# Side-chain requirements for a nanobody against a peptidase M1 C-terminal domain

A helical protein surface that mixes acidic, basic and hydrophobic groups poses a difficult chemical problem: a binder must cover the nonpolar parts without burying a charge that has no partner. Such a surface is presented by the present target, a peptidase M1 leukotriene A4 hydrolase/aminopeptidase C-terminal domain-containing protein from Boreoeutheria, and the binder is a nanobody. All structures and effects on binding described here come from computation, not measurement.

Target sequence: RAGGATALSAGSGARLSPSPIAGEPLQRELQALAECGLAQQVSAEVAKWVRVNRRPRKRKRKDREEVFEKLLPDQLVLLLEHLLEQKTVTPRTLQSLERIYRLSEQDAEVRHRWCELIVKHKYTKAYRDVERFLQEDQAMGIYLYGELMLSEDPRQQHLALRCFELSREQMDKSSAEVVAEMLF

Starting nanobody: QVQLVESGGGLVQAGGSLRLSCAASESISSFFSMGWFRQAPGPEREFVATIILDDGTTYYRNSVKGRFTISRDNAKNTVYLQMNNMKPEDTAVYYCAAQSTEGGLKAKYFDYWGQGTQVTVSS

In silico complex, binder last:
């Protein structure tokens, strides 16, 4: 029972009570250090992307290219959440983000934030990614329909209309009614 | 000056059918979309159906989908609303509207409006 009560949990996590088991404080400390290191990697990558985003379109030759690290899916979510805080992200930066991290091929949590960047910055080249996401993840999609309509951008409104028409019969009734009120 | 003239309204029994027409004073192919809104007692015009005039794509209010059909005749500069299996809740003044440039389908995005035609469905 150490600390919080040791459960019979097989395989992965420990949880637990006030009496420490030998090794549990050390393992918890090692995990905290690993999580700190992973978060520090995200902060460093954010800084690189902010620099890339600020660079003028016409730069002198021989300027060093940024070298981007491979990130875990949870790190990609954090990176994209930080970039969503930026007032503007250029189309060139968005194109590089998608290419370098293969954002269109990531899991739903990463693709959700990628779609939010696409919508916020009206990145029309990637509207197919928004369309695919709305068709594949209708539970998360309701918020994205709201974002598409919020800007009153005609192209985003029509993207939302088309996507809704394709998927409305497969949506649960209450969700379809909420989205319909946003659109009509 | 664009003018839209509705016709075909009137009284119909529940379960019956009615066809509305909207004739435009100029070529309908010059518009982005045309469609129908309706107003029962209350402040807002309710979306009913719209056709995108470039590609023929149609959109319907959910409560009329399967019962109403919007169509067009470019040669006559006319848009039609075929209303089948009508219900008392379909009772309203029906307005034709045209949207000159791309936008959403809420009433505020439509630039030209007809005078309206009364449709009454008796039980």
């Amino acid at each position: 029972r150490a600390g919080g009560a040791t459960a019979l949990s097989a395989g992965s996590g420990a949880r637990l009570s006030p009496s420490p088991i030998a090794g549990e404080p050390l393992q918890r400390e090692l995990q905290a250090l690993a999580e700190c290191g992973l978060a520090q990697q995200v902060s460093a990558e954010v800084a690189k992307w902010v620099r890339v985003n600020r660079r003028p379109r016409k730069r002198k030759r021989k300027d060093r290219e940024e070298v981007f690290e491979k990130l875990l899916p949870d790190q990609l979510v954090l990176l994209l959440e930080h970039l969503l805080e930026q007032k503007t992200v250029t189309p060139r930066t968005l194109q590089s983000l998608e290419r370098i991290y293969r954002l269109s091929e990531q899991d739903a949590e990463v693709r959700h934030r990628w779609c939010e960047l696409i919508v916020k910055h009206k990145y029309t080249k990637a509207y197919r990614d928004v369309e695919r996401f709305l068709q594949e993840d209708q539970a998360m999609g309701i918020y994205l329909y709201g974002e598409l309509m919020l800007s009153e951008d005609p192209r985003q409104q029509h993207l939302a209309l088309r996507c809704f028409e394709l998927s409305r019969e497969q949506m649960d009734k209450s969700s379809a009614e909420v989205v319909a009120e946003m659109l009509f | 000056q664009v003018q839209l003239v509705e016709s075909g309204g009137g009284l119909v029994q529940a379960g019956g059918s009615l066809r509305l027409s909207c004739a435009a004073s100029e070529s309908i192919s010059s518009f982005f979309s045309m469609g129908w809104f309706r107003q029962a007692p209350g402040p807002e015009r309710e979306f009913v159906a719209t056709i995108i005039l470039d590609d023929g794509t149609t959109y319907y209010r959910n409560s009329v989908k399967g019962r109403f059909t919007i169509s067009r005749d470019n040669a006559k500069n006319t848009v039609y609303l075929q209303m089948n299996n009508m219900k008392p809740e379909d009772t309203a003044v029906y307005y034709c509207a045209a949207q000159s440039t791309e936008g959403g389908l809420k009433a505020k995005y439509f630039d030209y409006w007809g005078q309206g035609t009364q449709v009454t469905v008796s039980s």

Numbering is sequential along each chain and follows no antibody scheme. The nanobody ends at residue 123, and every higher number belongs to the target. Each step mutates the incumbent, the best design so far, and is compared with it.

1. Tyr59→Asp with Gly104→Pro is predicted to bind far worse. In the incumbent, Tyr59 of CDR2 lies against the target's Leu161 and Glu165, and the backbone of Gly104 in CDR3 hydrogen-bonds to Gln157. The variant cannot be placed reliably on the target. Aspartate would bring like charge near Glu165, while proline restricts the backbone and lacks an amide hydrogen, so either could be responsible.

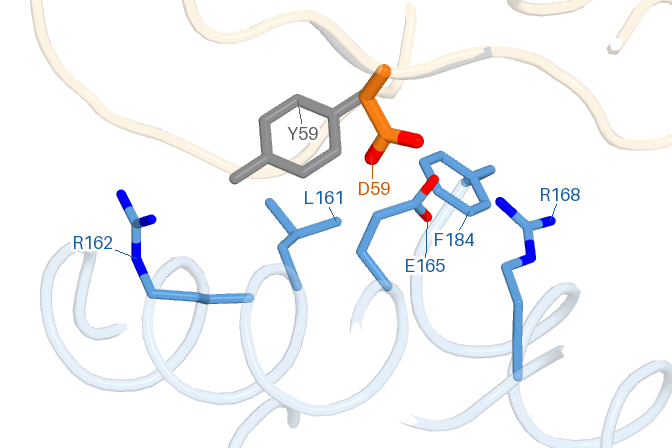
Tyr59→Asp overlaid on the incumbent's pose near Leu161 and Glu165, with the old side chain gray, the new one orange and target residues blue. In every panel, a dashed line is a polar contact in that particular model; the text follows the consensus of the predictions, so the two can differ.

2. Tyr109→Arg, in CDR3, is predicted to bind worse. The tyrosine hydrogen-bonds to the target's Gln157, whereas the arginine variant has no dependable binding geometry. Arginine can also donate hydrogen bonds, which suggests that the ring's shape or neutrality matters too.

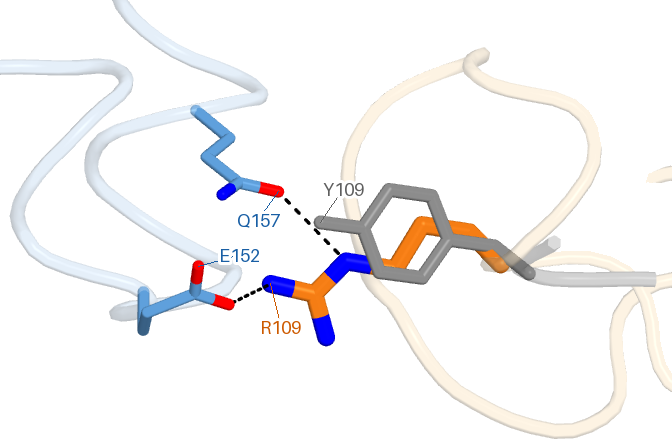
Tyr109→Arg beside the target's Glu152 and Gln157.

3. Much worse binding is predicted for Tyr59→Arg with Leu105→Gly. Both original side chains rest on the target's Leu161, one from CDR2 and the other from CDR3, and the variant's position is uncertain. Arginine might pair with Glu165, but together the mutations probably strip too much nonpolar cover from the leucine.

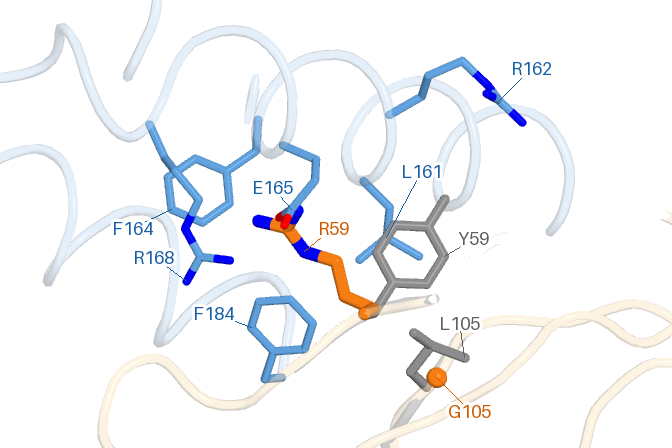
Tyr59→Arg and Leu105→Gly overlaid on the incumbent's pose around Leu161, Glu165 and Phe184.

4. Tyr59→Leu combined with Gly103→Ile gives a far worse binding prediction. Leucine keeps position 59 hydrophobic but lacks a flat ring, and isoleucine adds branched bulk where the CDR3 backbone hydrogen-bonds to the target's His158. No credible complex emerges to show which matters more.

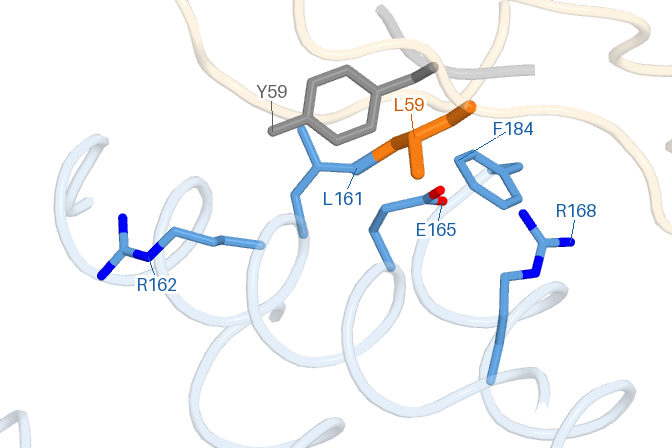
Tyr59→Leu near the target's Leu161, Arg162 and Glu165.

5. With Ile52→Glu and Glu102→Leu, the nanobody is predicted to bind better. In CDR2, Ile52 only grazes the target's His158, whereas Glu52 lies against it, hydrogen-bonds to it and forms a salt bridge with Arg162. In CDR3, Leu102 retains the glutamate's contacts with Pro154 and His158 and adds Arg155. The backbone hydrogen bonds from Gly103 to His158 and Gly104 to Gln157 disappear. A well-partnered carboxylate and a nonpolar group beside the proline plausibly outweigh that loss, although their contributions cannot be separated. This variant becomes the incumbent.

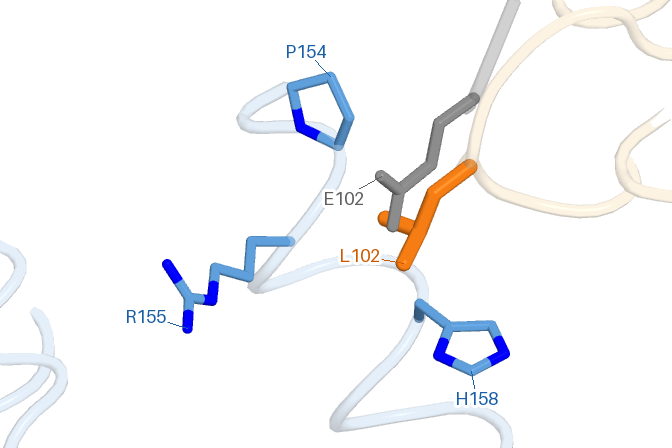
Glu102→Leu beside the target's Pro154, Arg155 and His158.

6. Leu105→Tyr with Lys106→Glu is expected to bind far worse. Leu105 now contacts the target's Leu161 and Phe184, while its CDR3 neighbour Lys106 lies against Phe184 and hydrogen-bonds to the backbone of Glu181 and Phe184. The variant finds no clear placement. Glutamate cannot replace lysine as a donor to backbone carbonyls, and tyrosine may be too large.

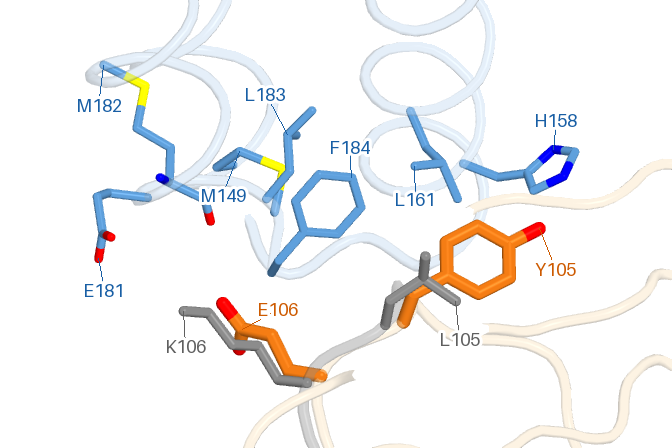
Leu105→Tyr and Lys106→Glu overlaid on the incumbent's pose near Leu161, Glu181 and Phe184.

7. For Thr57→Lys, in CDR2, the prediction is worse binding. Threonine brushes the target's Arg162, and lysine makes no persistent contact with the target. Like charge near the arginine is a possible cost, but these sparse contacts do not settle the cause.

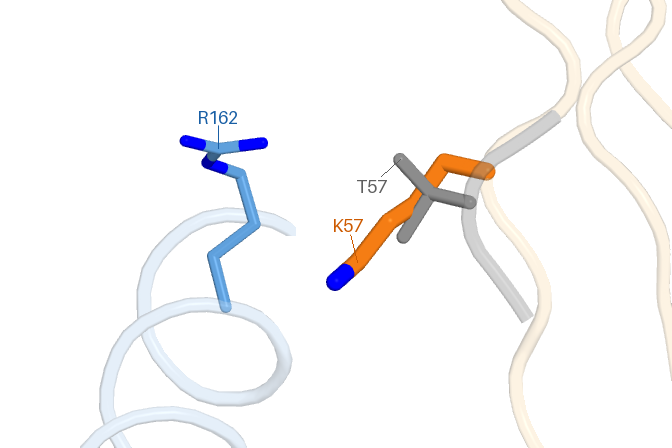
Thr57→Lys near the target's Arg162.

8. Thr57→Ser together with Tyr59→Lys is predicted to bind much worse, and the complex is poorly defined. Serine removes only a methyl group at the margin near the target's Arg162. Exchanging the ring on Leu161 and Glu165 for a flexible cation seems the larger disturbance, though neither mutation is tested alone.

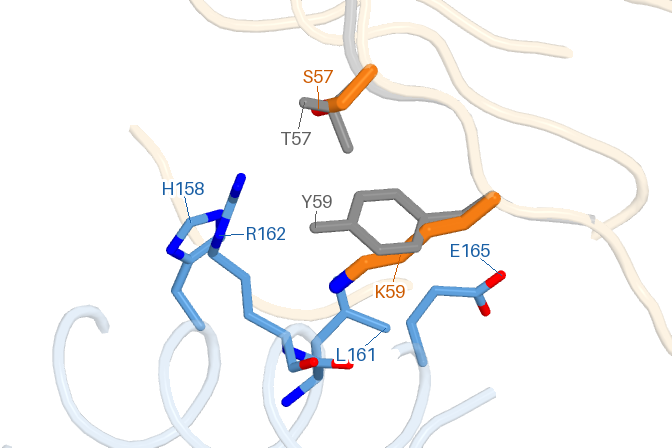
Thr57→Ser and Tyr59→Lys overlaid on the incumbent's pose near Leu161, Arg162 and Glu165.

9. Predicted binding is far worse after Tyr59→Arg and Leu102→Glu. The pair removes the ring from the target's Leu161 and returns a charge to the patch formed by Pro154, Arg155 and His158, leaving no trustworthy pose. Since the starting design accommodates Glu102, suspicion falls more on Arg59, although Glu102 has not previously been combined with Glu52.

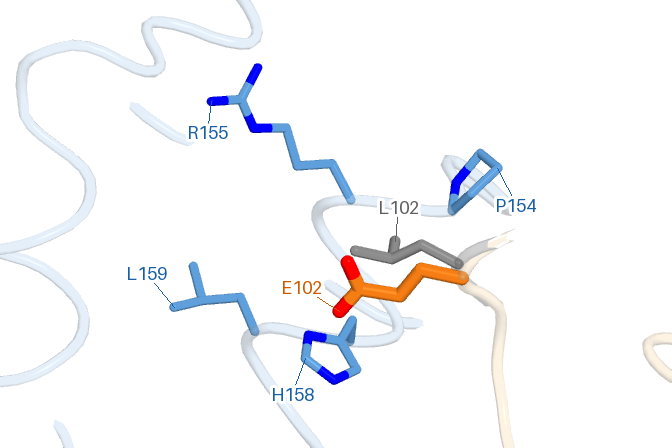
Leu102→Glu overlaid on the incumbent's pose beside Pro154, Arg155 and His158.

10. Thr57→Glu with Tyr59→Phe is predicted to bind far worse. Glutamate could in principle pair with the target's Arg162, and phenylalanine preserves the ring that covers Leu161, yet the variant is not convincingly docked. The missing hydroxyl or an extra acid near Glu52 and the target's Glu165 may matter, but the contacts offer no clear explanation.

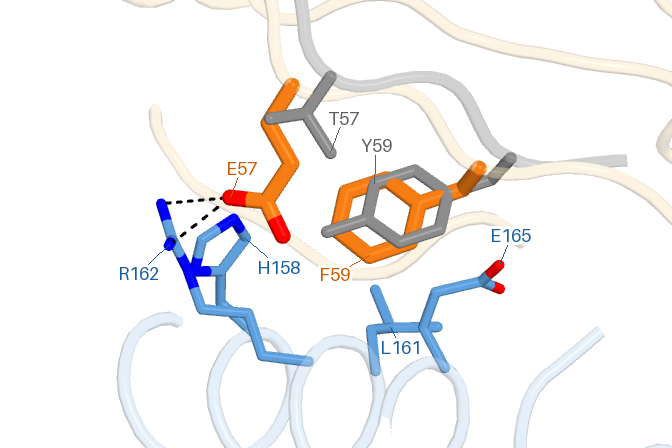
Thr57→Glu and Tyr59→Phe near the target's Leu161, Arg162 and Glu165.

11. Thr57→Lys paired with Gln99→Arg is predicted to bind better. Lys57 lightly touches the target's Glu165 as well as Arg162, and in CDR3, Arg99 just reaches Pro154 where glutamine had no lasting contact. Because Lys57 alone is unfavorable in step 7, the gain appears to require Arg99, by itself or in combination. Such faint contacts do little to explain it. Both mutations are carried forward.

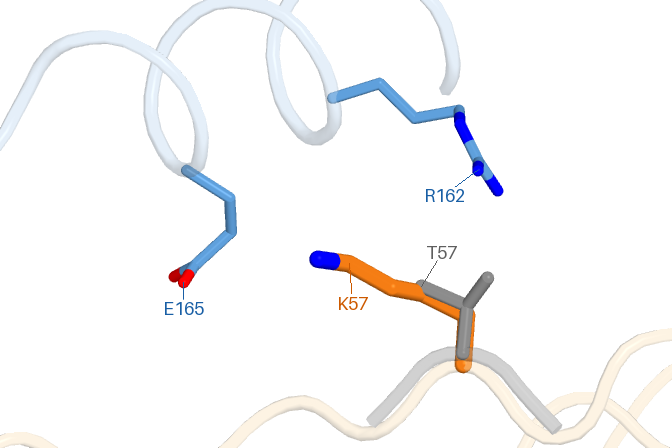
Thr57→Lys near the target's Arg162 and Glu165.

12. Lys57→Thr with Leu105→Phe yields much worse predicted binding. The first mutation gives up the light contact with the target's Glu165, and the second puts a ring where leucine meets Leu161 and Phe184. The resulting pose is unreliable. Crowding at position 105 would also fit step 6, but the reversion at 57 may contribute.

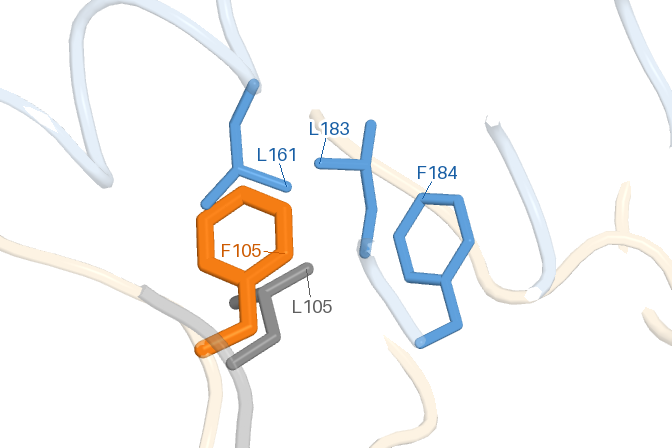
Leu105→Phe among the target's Leu161, Leu183 and Phe184.

13. Leu105→Ala is predicted to bind better. Alanine still contacts the target's Leu161 and Phe184, while the backbone of framework Tyr60 gains a hydrogen bond to Arg168 and Lys106 comes to rest against Leu183. The smaller side chain apparently lets the surrounding surfaces settle closer together. Unlike the glycine of step 3, which accompanies the loss of Tyr59, it keeps a methyl group on the hydrophobic patch. The variant is the new incumbent.

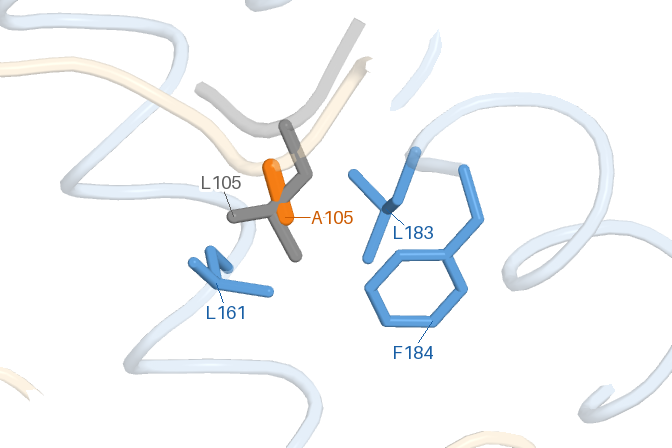
Leu105→Ala among the target's Leu161, Leu183 and Phe184.

14. Far worse binding is computed for Phe32→Asn with Gly103→Asp. Phe32, in CDR1, lies against the target's His158, and Gly103 skims Pro154 and His158. The variant has no well-supported placement, perhaps because the histidine loses an aromatic neighbour or because the loop has little room for a carboxylate.

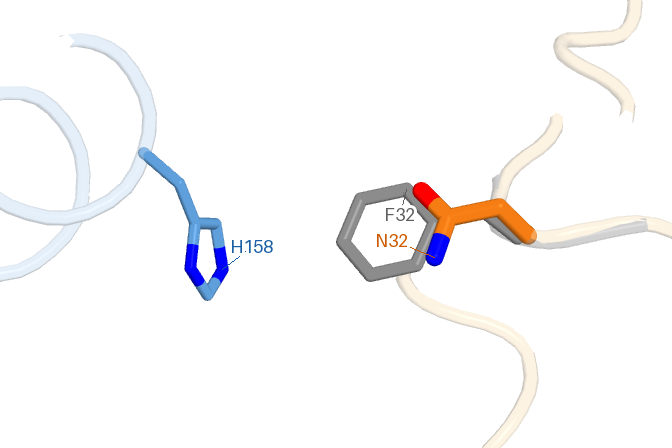
Phe32→Asn overlaid on the incumbent's pose beside His158.

15. Tyr59→Asp with Leu102→Tyr is predicted to bind much worse, with no reliable geometry. Tyr59 by now spans the target's Leu161, Arg162 and Glu165, a surface that aspartate is too short to cover. Tyrosine may also fit poorly where Leu102 meets Pro154, Arg155 and His158, but the pairing obscures its effect.

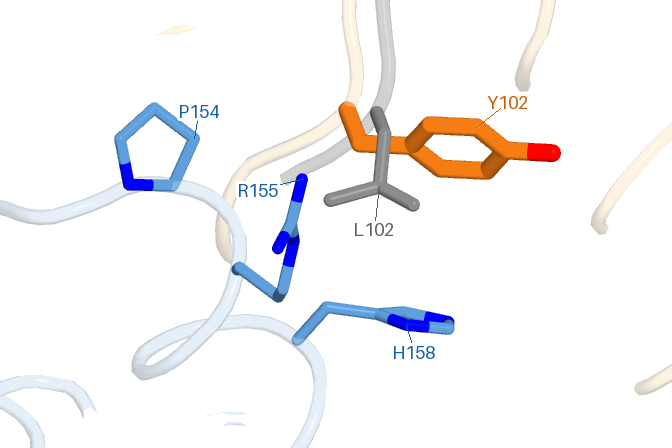
Leu102→Tyr overlaid on the incumbent's pose beside Pro154, Arg155 and His158.

16. Leu102→Phe and Gly103→Asp together are expected to bind far worse. These adjacent CDR3 residues face the target's Pro154 and His158, and enlarging both leaves the complex unresolved. Asp103, shared with step 14, is a plausible cause, as is a ring at 102, shared with step 15.

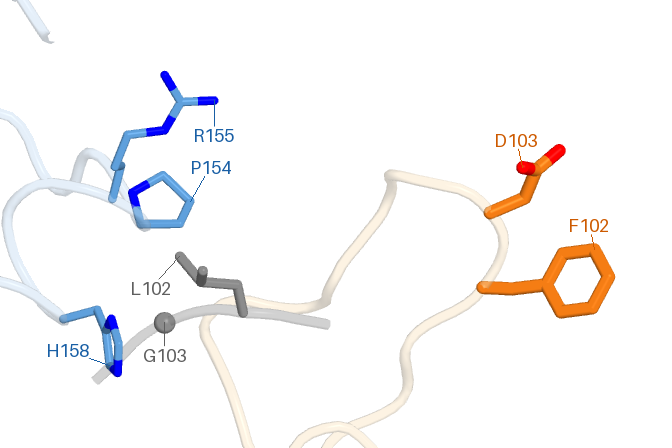
Leu102→Phe and Gly103→Asp overlaid on the incumbent's pose near Pro154, Arg155 and His158.

The best design is that of step 13, which carries Ile52→Glu, Thr57→Lys, Gln99→Arg, Glu102→Leu and Leu105→Ala. It is predicted to bind far better than the starting nanobody, and its modelled interface is of moderate confidence.

Final nanobody: QVQLVESGGGLVQAGGSLRLSCAASESISSFFSMGWFRQAPGPEREFVATIELDDGKTYYRNSVKGRFTISRDNAKNTVYLQMNNMKPEDTAVYYCAARSTLGGAKAKYFDYWGQGTQVTVSS

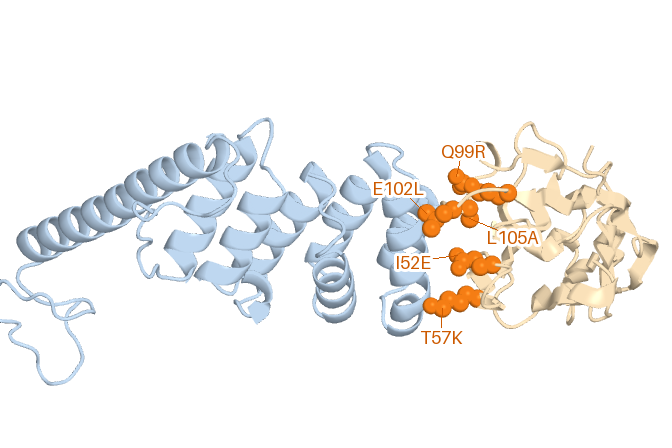
The final complex, with the target pale blue, the nanobody pale orange and side chains that differ from the start shown as orange spheres.

For this target, the predictions favor compact nonpolar contacts bordered by polar groups with specific partners. Around the target's His158, they favor aromatic Phe32, the hydrogen-bond acceptor Glu52 and aliphatic Leu102, which also covers Pro154 and Arg155. The salt bridge from Glu52 to Arg162 is absent from the final model and may be dispensable. The hydrophobic patch of Leu161 and Phe184 takes the ring of Tyr59, framework Phe47 and a small side chain at 105, preferably alanine. Lys106 supplies a donor to the target's backbone, finally at Met182, and lies along Leu183 and Phe184.

At the edges, the binder's Lys65 and Lys108 pair with Glu165 and Glu152, the Tyr60 backbone and Asn62 hydrogen-bond to Arg168, and Tyr109 hydrogen-bonds to Glu152 while resting on Gln157. Lys57 is favored only in the company of Arg99.

The predictions argue most directly against arginine at 109 and against introducing Lys57 alone. They also discourage replacing Tyr59, Phe32 or either glycine at 103 and 104, placing rings at 102 or 105, and reversing the charge at 106, although each of those cautions rests on paired mutations.